Engineer: The target is a nucleotidyltransferase domain-containing protein from Chloroflexota.

Target sequence: MPVRIGFAEYRSQLLRQELERVLEELPGLGALKVILLGDVLTGDVKPSSILELIIVQETEDSYLDRIDFFLSHLRPTVGIDISVYTPDEFANIEGQNLFVSKALKDEGLLYEV

Starting minibinder sequence: LRNMENPTEPDFLALDVMKLQDIIALIYERYIRKYLYKNGDKEGLKKADEIMAEIRRIGDKIVDILENA

Computed backbone of the complex, before any changes:
Amino acid sequence: MPVRIGFAEYRSQLLRQELERVLEELPGLGALKVILLGDVLTGDVKPSSILELIIVQETEDSYLDRIDFFLSHLRPTVGIDISVYTPDEFANIEGQNLFVSKALKDEGLLYEV
Amino acid sequence: LRNMENPTEPDFLALDVMKLQDIIALIYERYIRKYLYKNGDKEGLKKADEIMAEIRRIGDKIVDILENA
């Protein structure tokens, strides 16, 4: 019976390497909190899996301008889904979104000022 | 054991599938989601997210085939 180092394991290593790089850069870009979601958090990584992050930032920028700011500075090399909220916006989402609440309970909070 | 020290032709193809998935995800995140959000198209955002999920599932099936080649 063959034993394989599958592409799921390879993808997990690749995503975690990129996550480590991104986490090193985010505080300097003004991130107040960084929350991990999705397959990297749960450990159920597939070859198609991407990074999924929530970033909390104090900002007057529009939602789309916040996304453009982080993508243009981070320049990710893997697929990434980011959401950027102010502290007030995040407080509202935290109370209403079960995926966010579960991520915080499952050690998804990766950085906090 | 298959590893990346001695990749086969199916291994290179599987890596190309993953690269394609990353390109699609970045195009979606940067441009398509932005367009739909700017126009307030909540139904379009939901549909596009569902399409992206389906593309990922198809890609995973293709990589599974290549992994067993």

Analyst: Every structure and binding effect discussed here is a computed prediction rather than a measurement.

Engineer: The first variant changes D to S at binder position 22. In the first helix, D22 forms a salt bridge with target R11, touches V78 and hydrogen-bonds to the G79 backbone. Is that an improvement or a regression?

Analyst: A large regression in predicted binding, so the starting design stays. Serine still touches target V78 and hydrogen-bonds to R11, but the salt bridge and backbone bond disappear. A short, neutral side chain probably cannot replace a carboxylate that serves both partners.

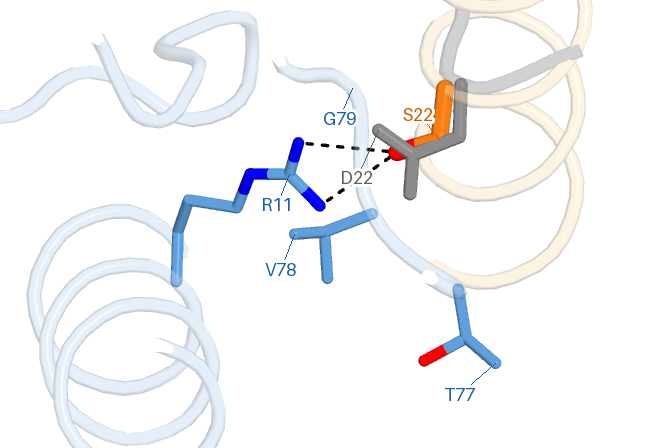
D to S at position 22 near target R11, V78 and G79, with the old side chain gray, the new one orange and target residues blue. The close-ups each come from a single predicted structure, whose polar contacts are dashed; the discussion ignores those that don't recur across predictions.

Engineer: Take E to I at position 29, also in the first helix. The glutamate hydrogen-bonds to the backbone of target I82 and sits near D81. Is weaker binding expected?

Analyst: No, better binding is predicted, and this becomes the best design so far. Isoleucine rests against target I67, L71 and D81. Adding hydrophobic contact while removing repulsion between two acids likely outweighs the lost hydrogen bond.

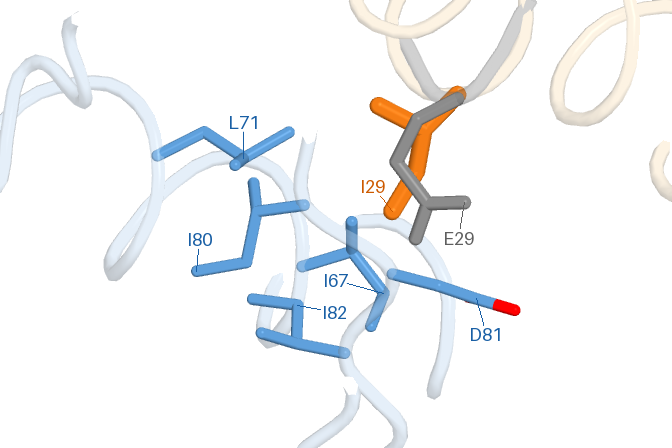
E to I at position 29, beside target I67, L71, D81 and I82.

Engineer: Classify M to L at position 18 with Y to L at position 37: enhancing, neutral or detrimental? Binder M18 touches target F7, Y10 and P47, while binder Y37 meets target Y63 and L64.

Analyst: Detrimental to predicted affinity, so neither is kept. Position 18 retains only target P47, and position 37 only L64. The leucines seem too short to reach the target's aromatic rings, though either mutation could be responsible.

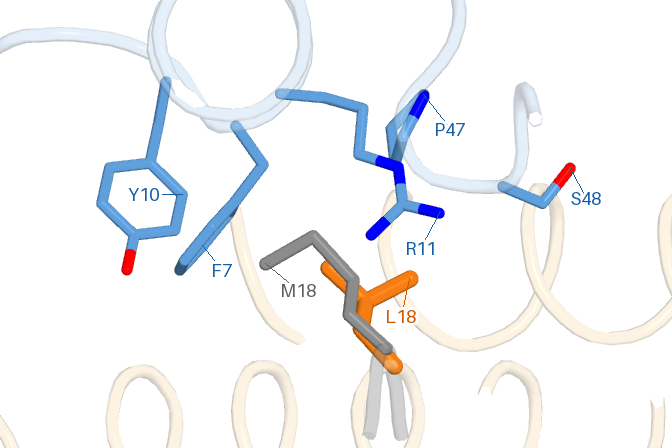
M to L at position 18, with target F7, Y10 and P47.

Engineer: In the second helix, R56 touches target S48, and E67 contacts target F7 and hydrogen-bonds to its backbone. True or false: R to T at position 56 with E to T at position 67 strengthens predicted binding.

Analyst: False; predicted binding is much weaker, and both are dropped. The threonines still touch target S48 and F7, respectively, but the bond to the F7 backbone is gone. That loss is a plausible cause, although the pair does not isolate it.

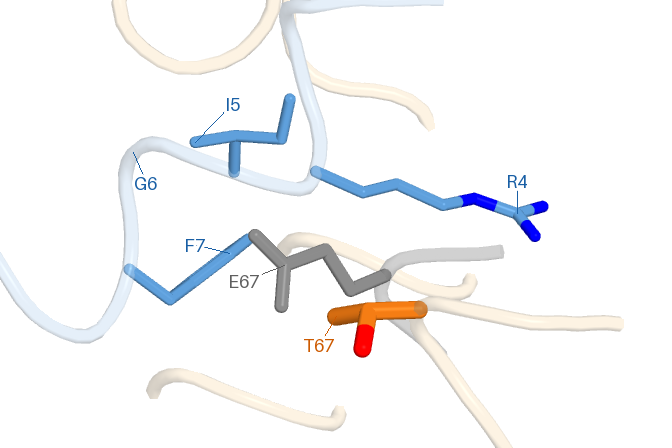
E to T at position 67, near target R4, G6 and F7.

Engineer: Now A to Q at position 25 and I to A at position 51. Binder A25 only grazes target I50 and G79, and binder I51 has no lasting target contact. Frankly, is this bad news?

Analyst: No, good news: predicted binding rises, and both carry forward. Glutamine settles against target I50 and G79 and hydrogen-bonds to the backbone of I80, in a strand. Binder A51 stays out of contact, so glutamine is the likelier contributor, though neither mutation appears alone.

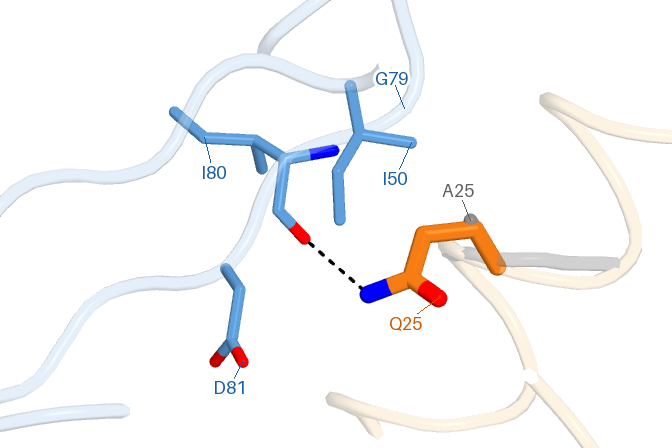
A to Q at position 25, alongside target I50, G79 and I80.

Engineer: How would you describe the impact of F to K at position 12, Y to M at position 37 and R to K at position 56? Binder F12 has no steady partner, Y37 meets target Y63 and L64, and R56 here touches target S48 and I50.

Analyst: Positive, by prediction, and all three join the best design so far. Binder M37 keeps both partners, K12 remains out of contact, and K56 touches target S48 but loses a hydrogen bond to it and the I50 contact. Elsewhere, binder L1 and L26 gain packing. These contacts do not clearly explain the gain.

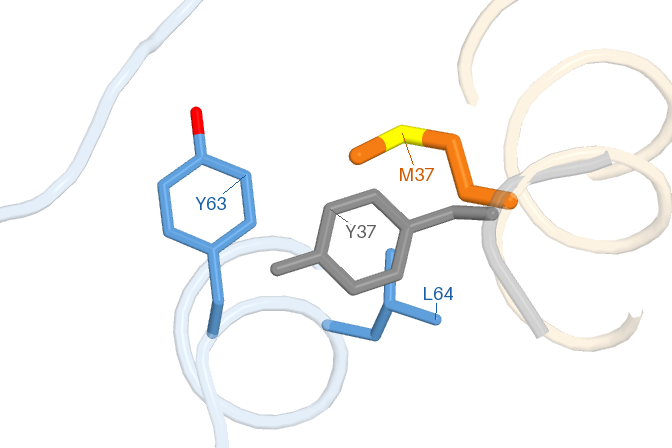
Y to M at position 37, with target Y63 and L64.

Engineer: Consider Q to E at position 25 with K to I at position 34. The glutamine bonds to the target's I80 backbone, and the lysine forms a salt bridge with target D68. Improvement or regression?

Analyst: A predicted regression, so neither stays. Glutamate lacks the amide's hydrogen-bond donor, which may explain why the backbone bond vanishes. Isoleucine gives up the salt bridge and only brushes target L64 and I67, although binder R30 now pairs with target D68. Either loss could matter.

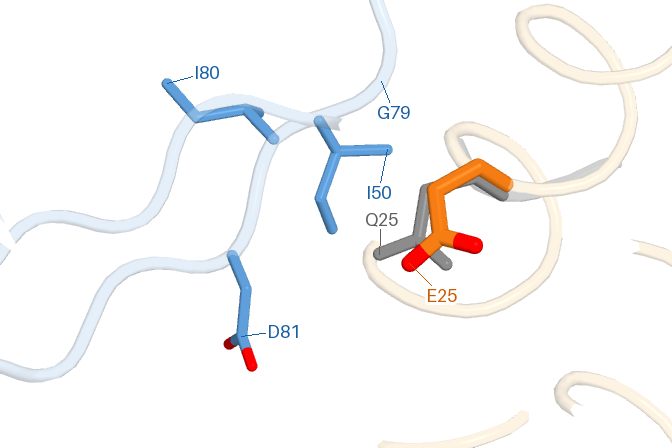
Q to E at position 25, near target I50, G79, I80 and D81.

Engineer: Binder I29 lies against target L71 and D81. Is weaker binding expected from I to A at position 29?

Analyst: Yes, weaker binding is predicted, and isoleucine stays. Alanine scarcely reaches target I67, L71 and I80. Since alanine is also uncharged, this suggests that isoleucine's bulk contributes something beyond avoiding repulsion from target D81.

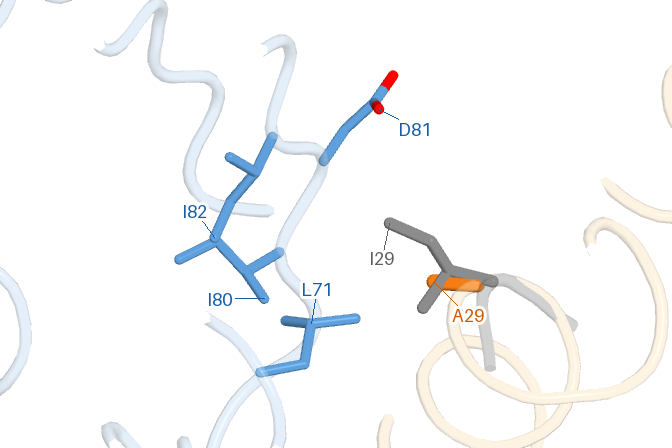
I to A at position 29, beside target L71, I80 and D81.

Engineer: Classify R to L at position 2, A to E at position 14 and Q to I at position 25. Binder R2 sits against the like-charged target R4, A14 touches target F7, and Q25 bonds to target I80.

Analyst: Strongly detrimental in the predictions, and none is kept. Binder L2 leaves target R4, while E14 gains a salt bridge to it. Binder I25 keeps its packing but cannot make the side-chain hydrogen bond, and binder M4 and D11 lose their aromatic partners. Those losses may outweigh the more favorable charges, but the blame cannot be divided.

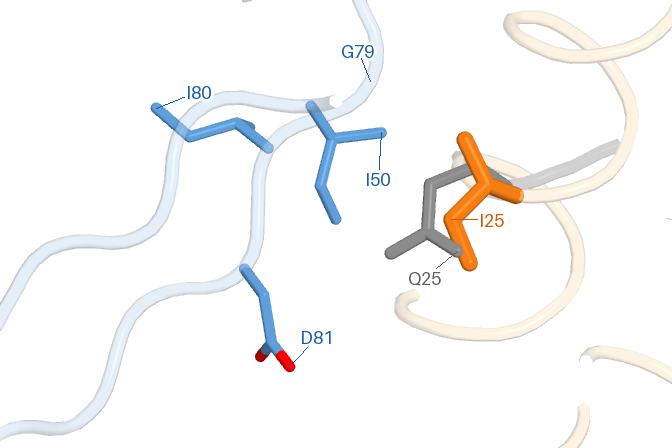
Q to I at position 25, with target I50, G79 and I80.

Engineer: Binder D22 pairs with target R11, and L26 lies along the target loop at P76, V78 and G79. True or false: D to S at position 22 with L to Y at position 26 strengthens predicted binding.

Analyst: False; computed binding falls sharply, and both are discarded. Serine keeps just a hydrogen bond to target R11, tyrosine finds no stable contact, and binder Q25 loses its backbone partner. Serine is already costly alone, so tyrosine's share is uncertain, but it offers no rescue.

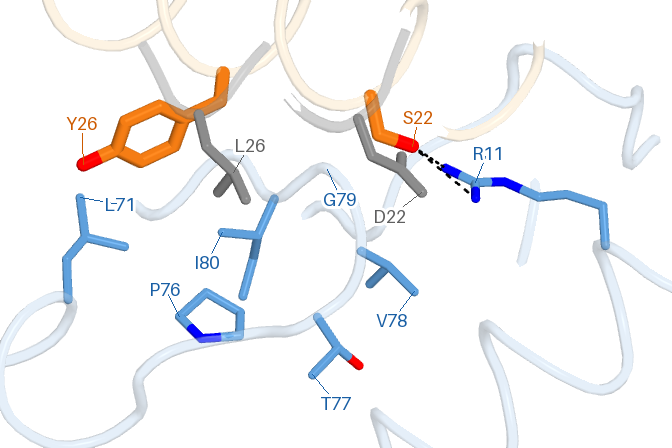
D to S at position 22 and L to Y at position 26, near target R11, P76, V78 and G79.

Engineer: In the binder's opening loop, R2 touches target R4 and M4 touches target Y10. Is R to E at position 2 with M to F at position 4 bad news?

Analyst: No, the predicted news is neutral, and the best design so far stands. Glutamate has no steady partner, while phenylalanine reaches target R4, F7 and Y10. Binder D60 and E67 lose some packing, which may offset any gain, or this loop may simply contribute little.

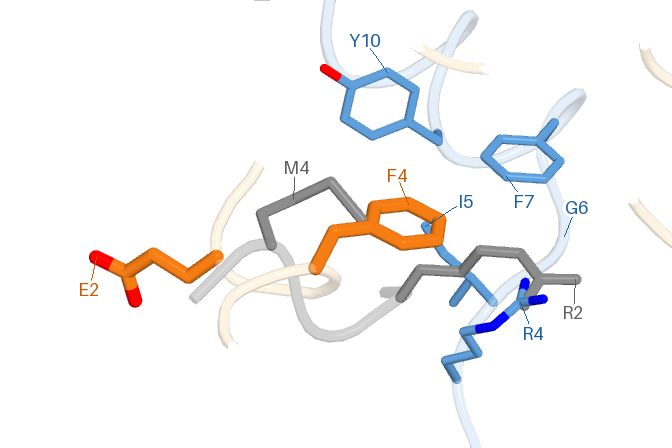
R to E at position 2 and M to F at position 4, beside target R4, F7 and Y10.

Engineer: How would you describe the impact of K to Y at position 38, where the first helix touches target L64?

Analyst: Most likely negligible for predicted binding, so lysine stays. Tyrosine touches the same target leucine and finds no additional partner, so its ring apparently adds little to what lysine's hydrocarbon stem provides.

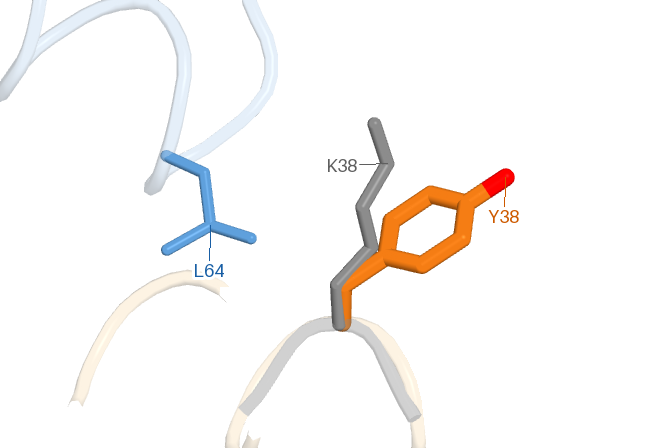
K to Y at position 38, next to target L64.

Engineer: What about M to L at position 4, where methionine rests on target Y10? Improvement or regression?

Analyst: Neither; it is predicted to perform on par, and methionine is retained. Leucine preserves the contact with target Y10. Together with the phenylalanine variant, this suggests that the position accepts several hydrophobic shapes.

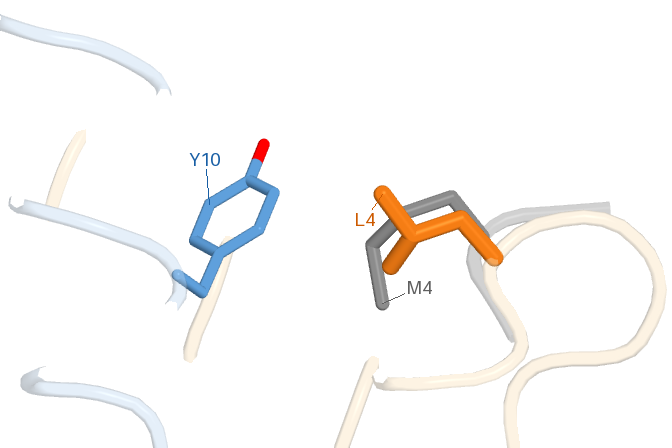
M to L at position 4, next to target Y10.

Engineer: Take I to A at position 29, K to R at position 56 and K to E at position 61. Binder I29 meets target L71 and D81, K56 meets target S48, and K61 has no regular contact. Is weaker binding predicted?

Analyst: Yes, weaker binding is expected, and none carries forward. Alanine again barely reaches the target, arginine adds a backbone hydrogen bond with target S48, and glutamate stays unengaged. Lost packing at position 29 is the likeliest cause, since that mutation is unfavorable alone.

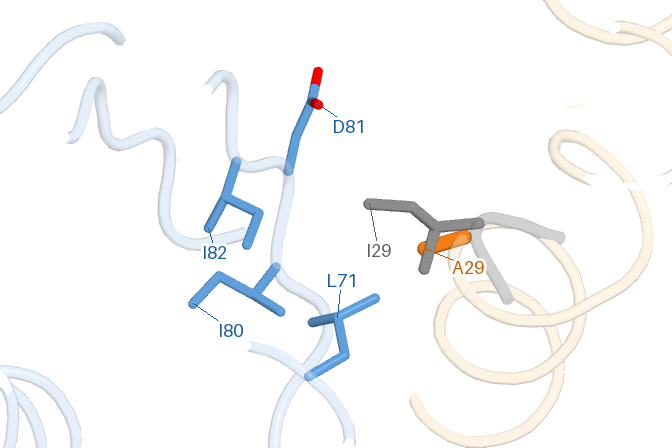
I to A at position 29, with target L71, I80 and D81.

Engineer: Classify Q to K at position 25 by itself. The glutamine touches target I50 and G79 and bonds to the I80 backbone.

Analyst: Detrimental to modelled affinity, so glutamine stays. Lysine still touches target I50 and G79 but loses the hydrogen bond, and binder L26 and I29 shed some packing. Length alone seems insufficient here; the amide probably suits the target strand better.

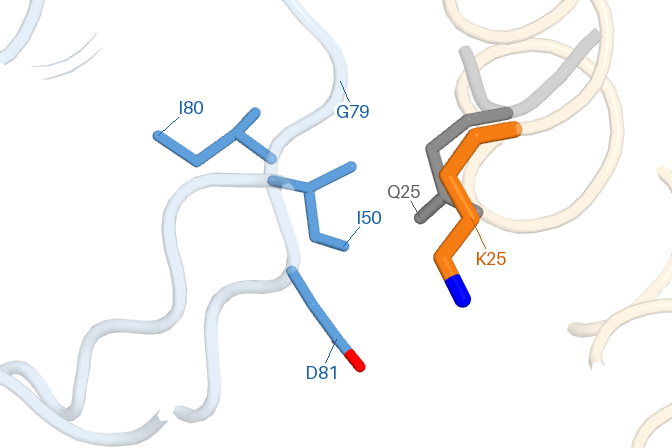
Q to K at position 25, near target I50, G79 and I80.

Engineer: Now L to Y at position 1, M to I at position 18 and D to G at position 60. The leucine touches target I5 and Y10, the methionine spans target F7, Y10 and P47, and the aspartate touches target K46 and hydrogen-bonds to S48. True or false: modelled binding strengthens.

Analyst: False; predicted binding weakens, and all three are dropped. Tyrosine shifts to target Q13, isoleucine keeps only target P47, and glycine loses the aspartate's contacts. Isoleucine misses the aromatic rings just as leucine does at position 18, but any of these mutations could contribute.

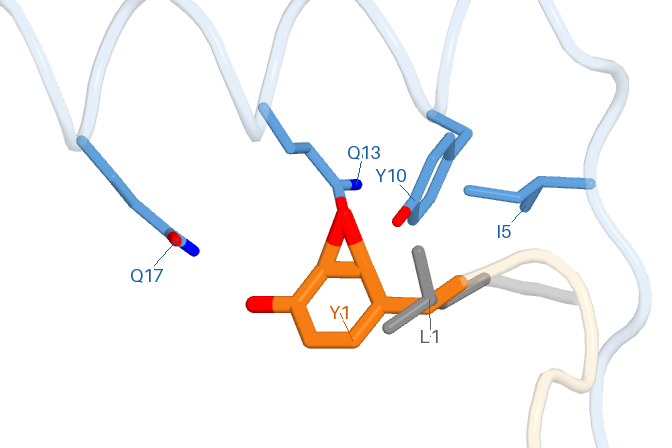
L to Y at position 1, among target I5, Y10, Q13 and Q17.

Engineer: Consider I to A at position 24, Q to N at position 25 and I to G at position 29. Binder I24 has no steady partner, Q25 bonds to target I80, and I29 touches target L71 and D81. Plainly, is this bad news?

Analyst: Yes, predicted binding suffers greatly, and none is kept. Asparagine preserves the backbone bond, but neither alanine nor glycine engages the target, and binder R33 loses its salt bridge to target D81. Glycine probably costs packing and may loosen the helix, though its effect is not isolated.

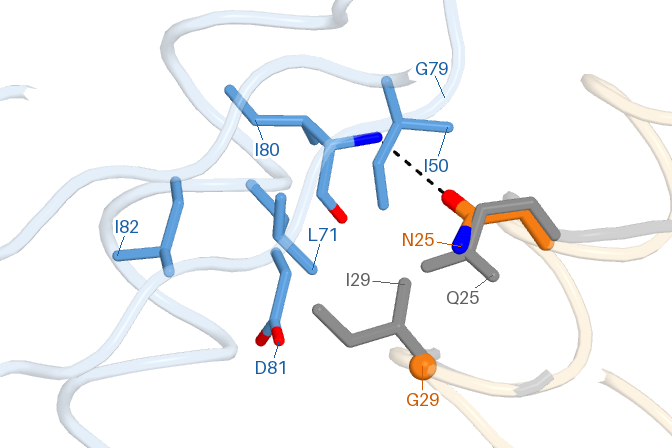
Q to N at position 25 and I to G at position 29, near target I50, L71, I80 and D81.

Engineer: Which design ranks best overall?

Analyst: The one carrying F to K at position 12, A to Q at position 25, E to I at position 29, Y to M at position 37, I to A at position 51 and R to K at position 56. It is predicted to bind far better than the start, with a confidently modelled interface.

Its sequence: LRNMENPTEPDKLALDVMKLQDIIQLIYIRYIRKYLMKNGDKEGLKKADEAMAEIKRIGDKIVDILENA

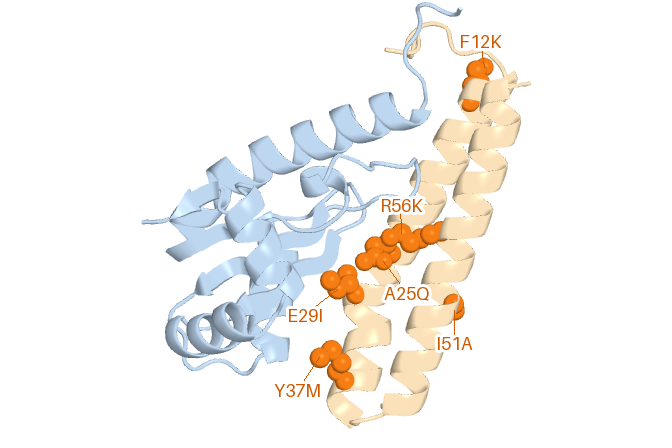
The whole final complex, with the target pale blue, the binder pale orange and side chains that differ from the start as orange spheres.

Engineer: What does this target want from a binder?

Analyst: The clearest predicted preferences lie in the binder's first helix. At position 22, the predictions favor aspartate, which engages target R11 and the G79 backbone. At position 25, they favor glutamine, whose amide reaches the target's I80 backbone. At position 29, they favor a substantial hydrophobic side chain, such as isoleucine, against target L71.

Combined mutations lend more tentative support to methionine at position 18 against target F7 and Y10, leucine at 26 along the target's V78 loop, lysine at 34 opposite target D68, and a side chain at 37 that spans target Y63 and L64. The same caution applies to the acids at binder positions 60 and 67. Positions 4 and 38 appear more tolerant.

The predictions disfavor serine at 22, trading away the hydrogen bond at 25, and either a tiny residue at 29 or an acid there facing target D81.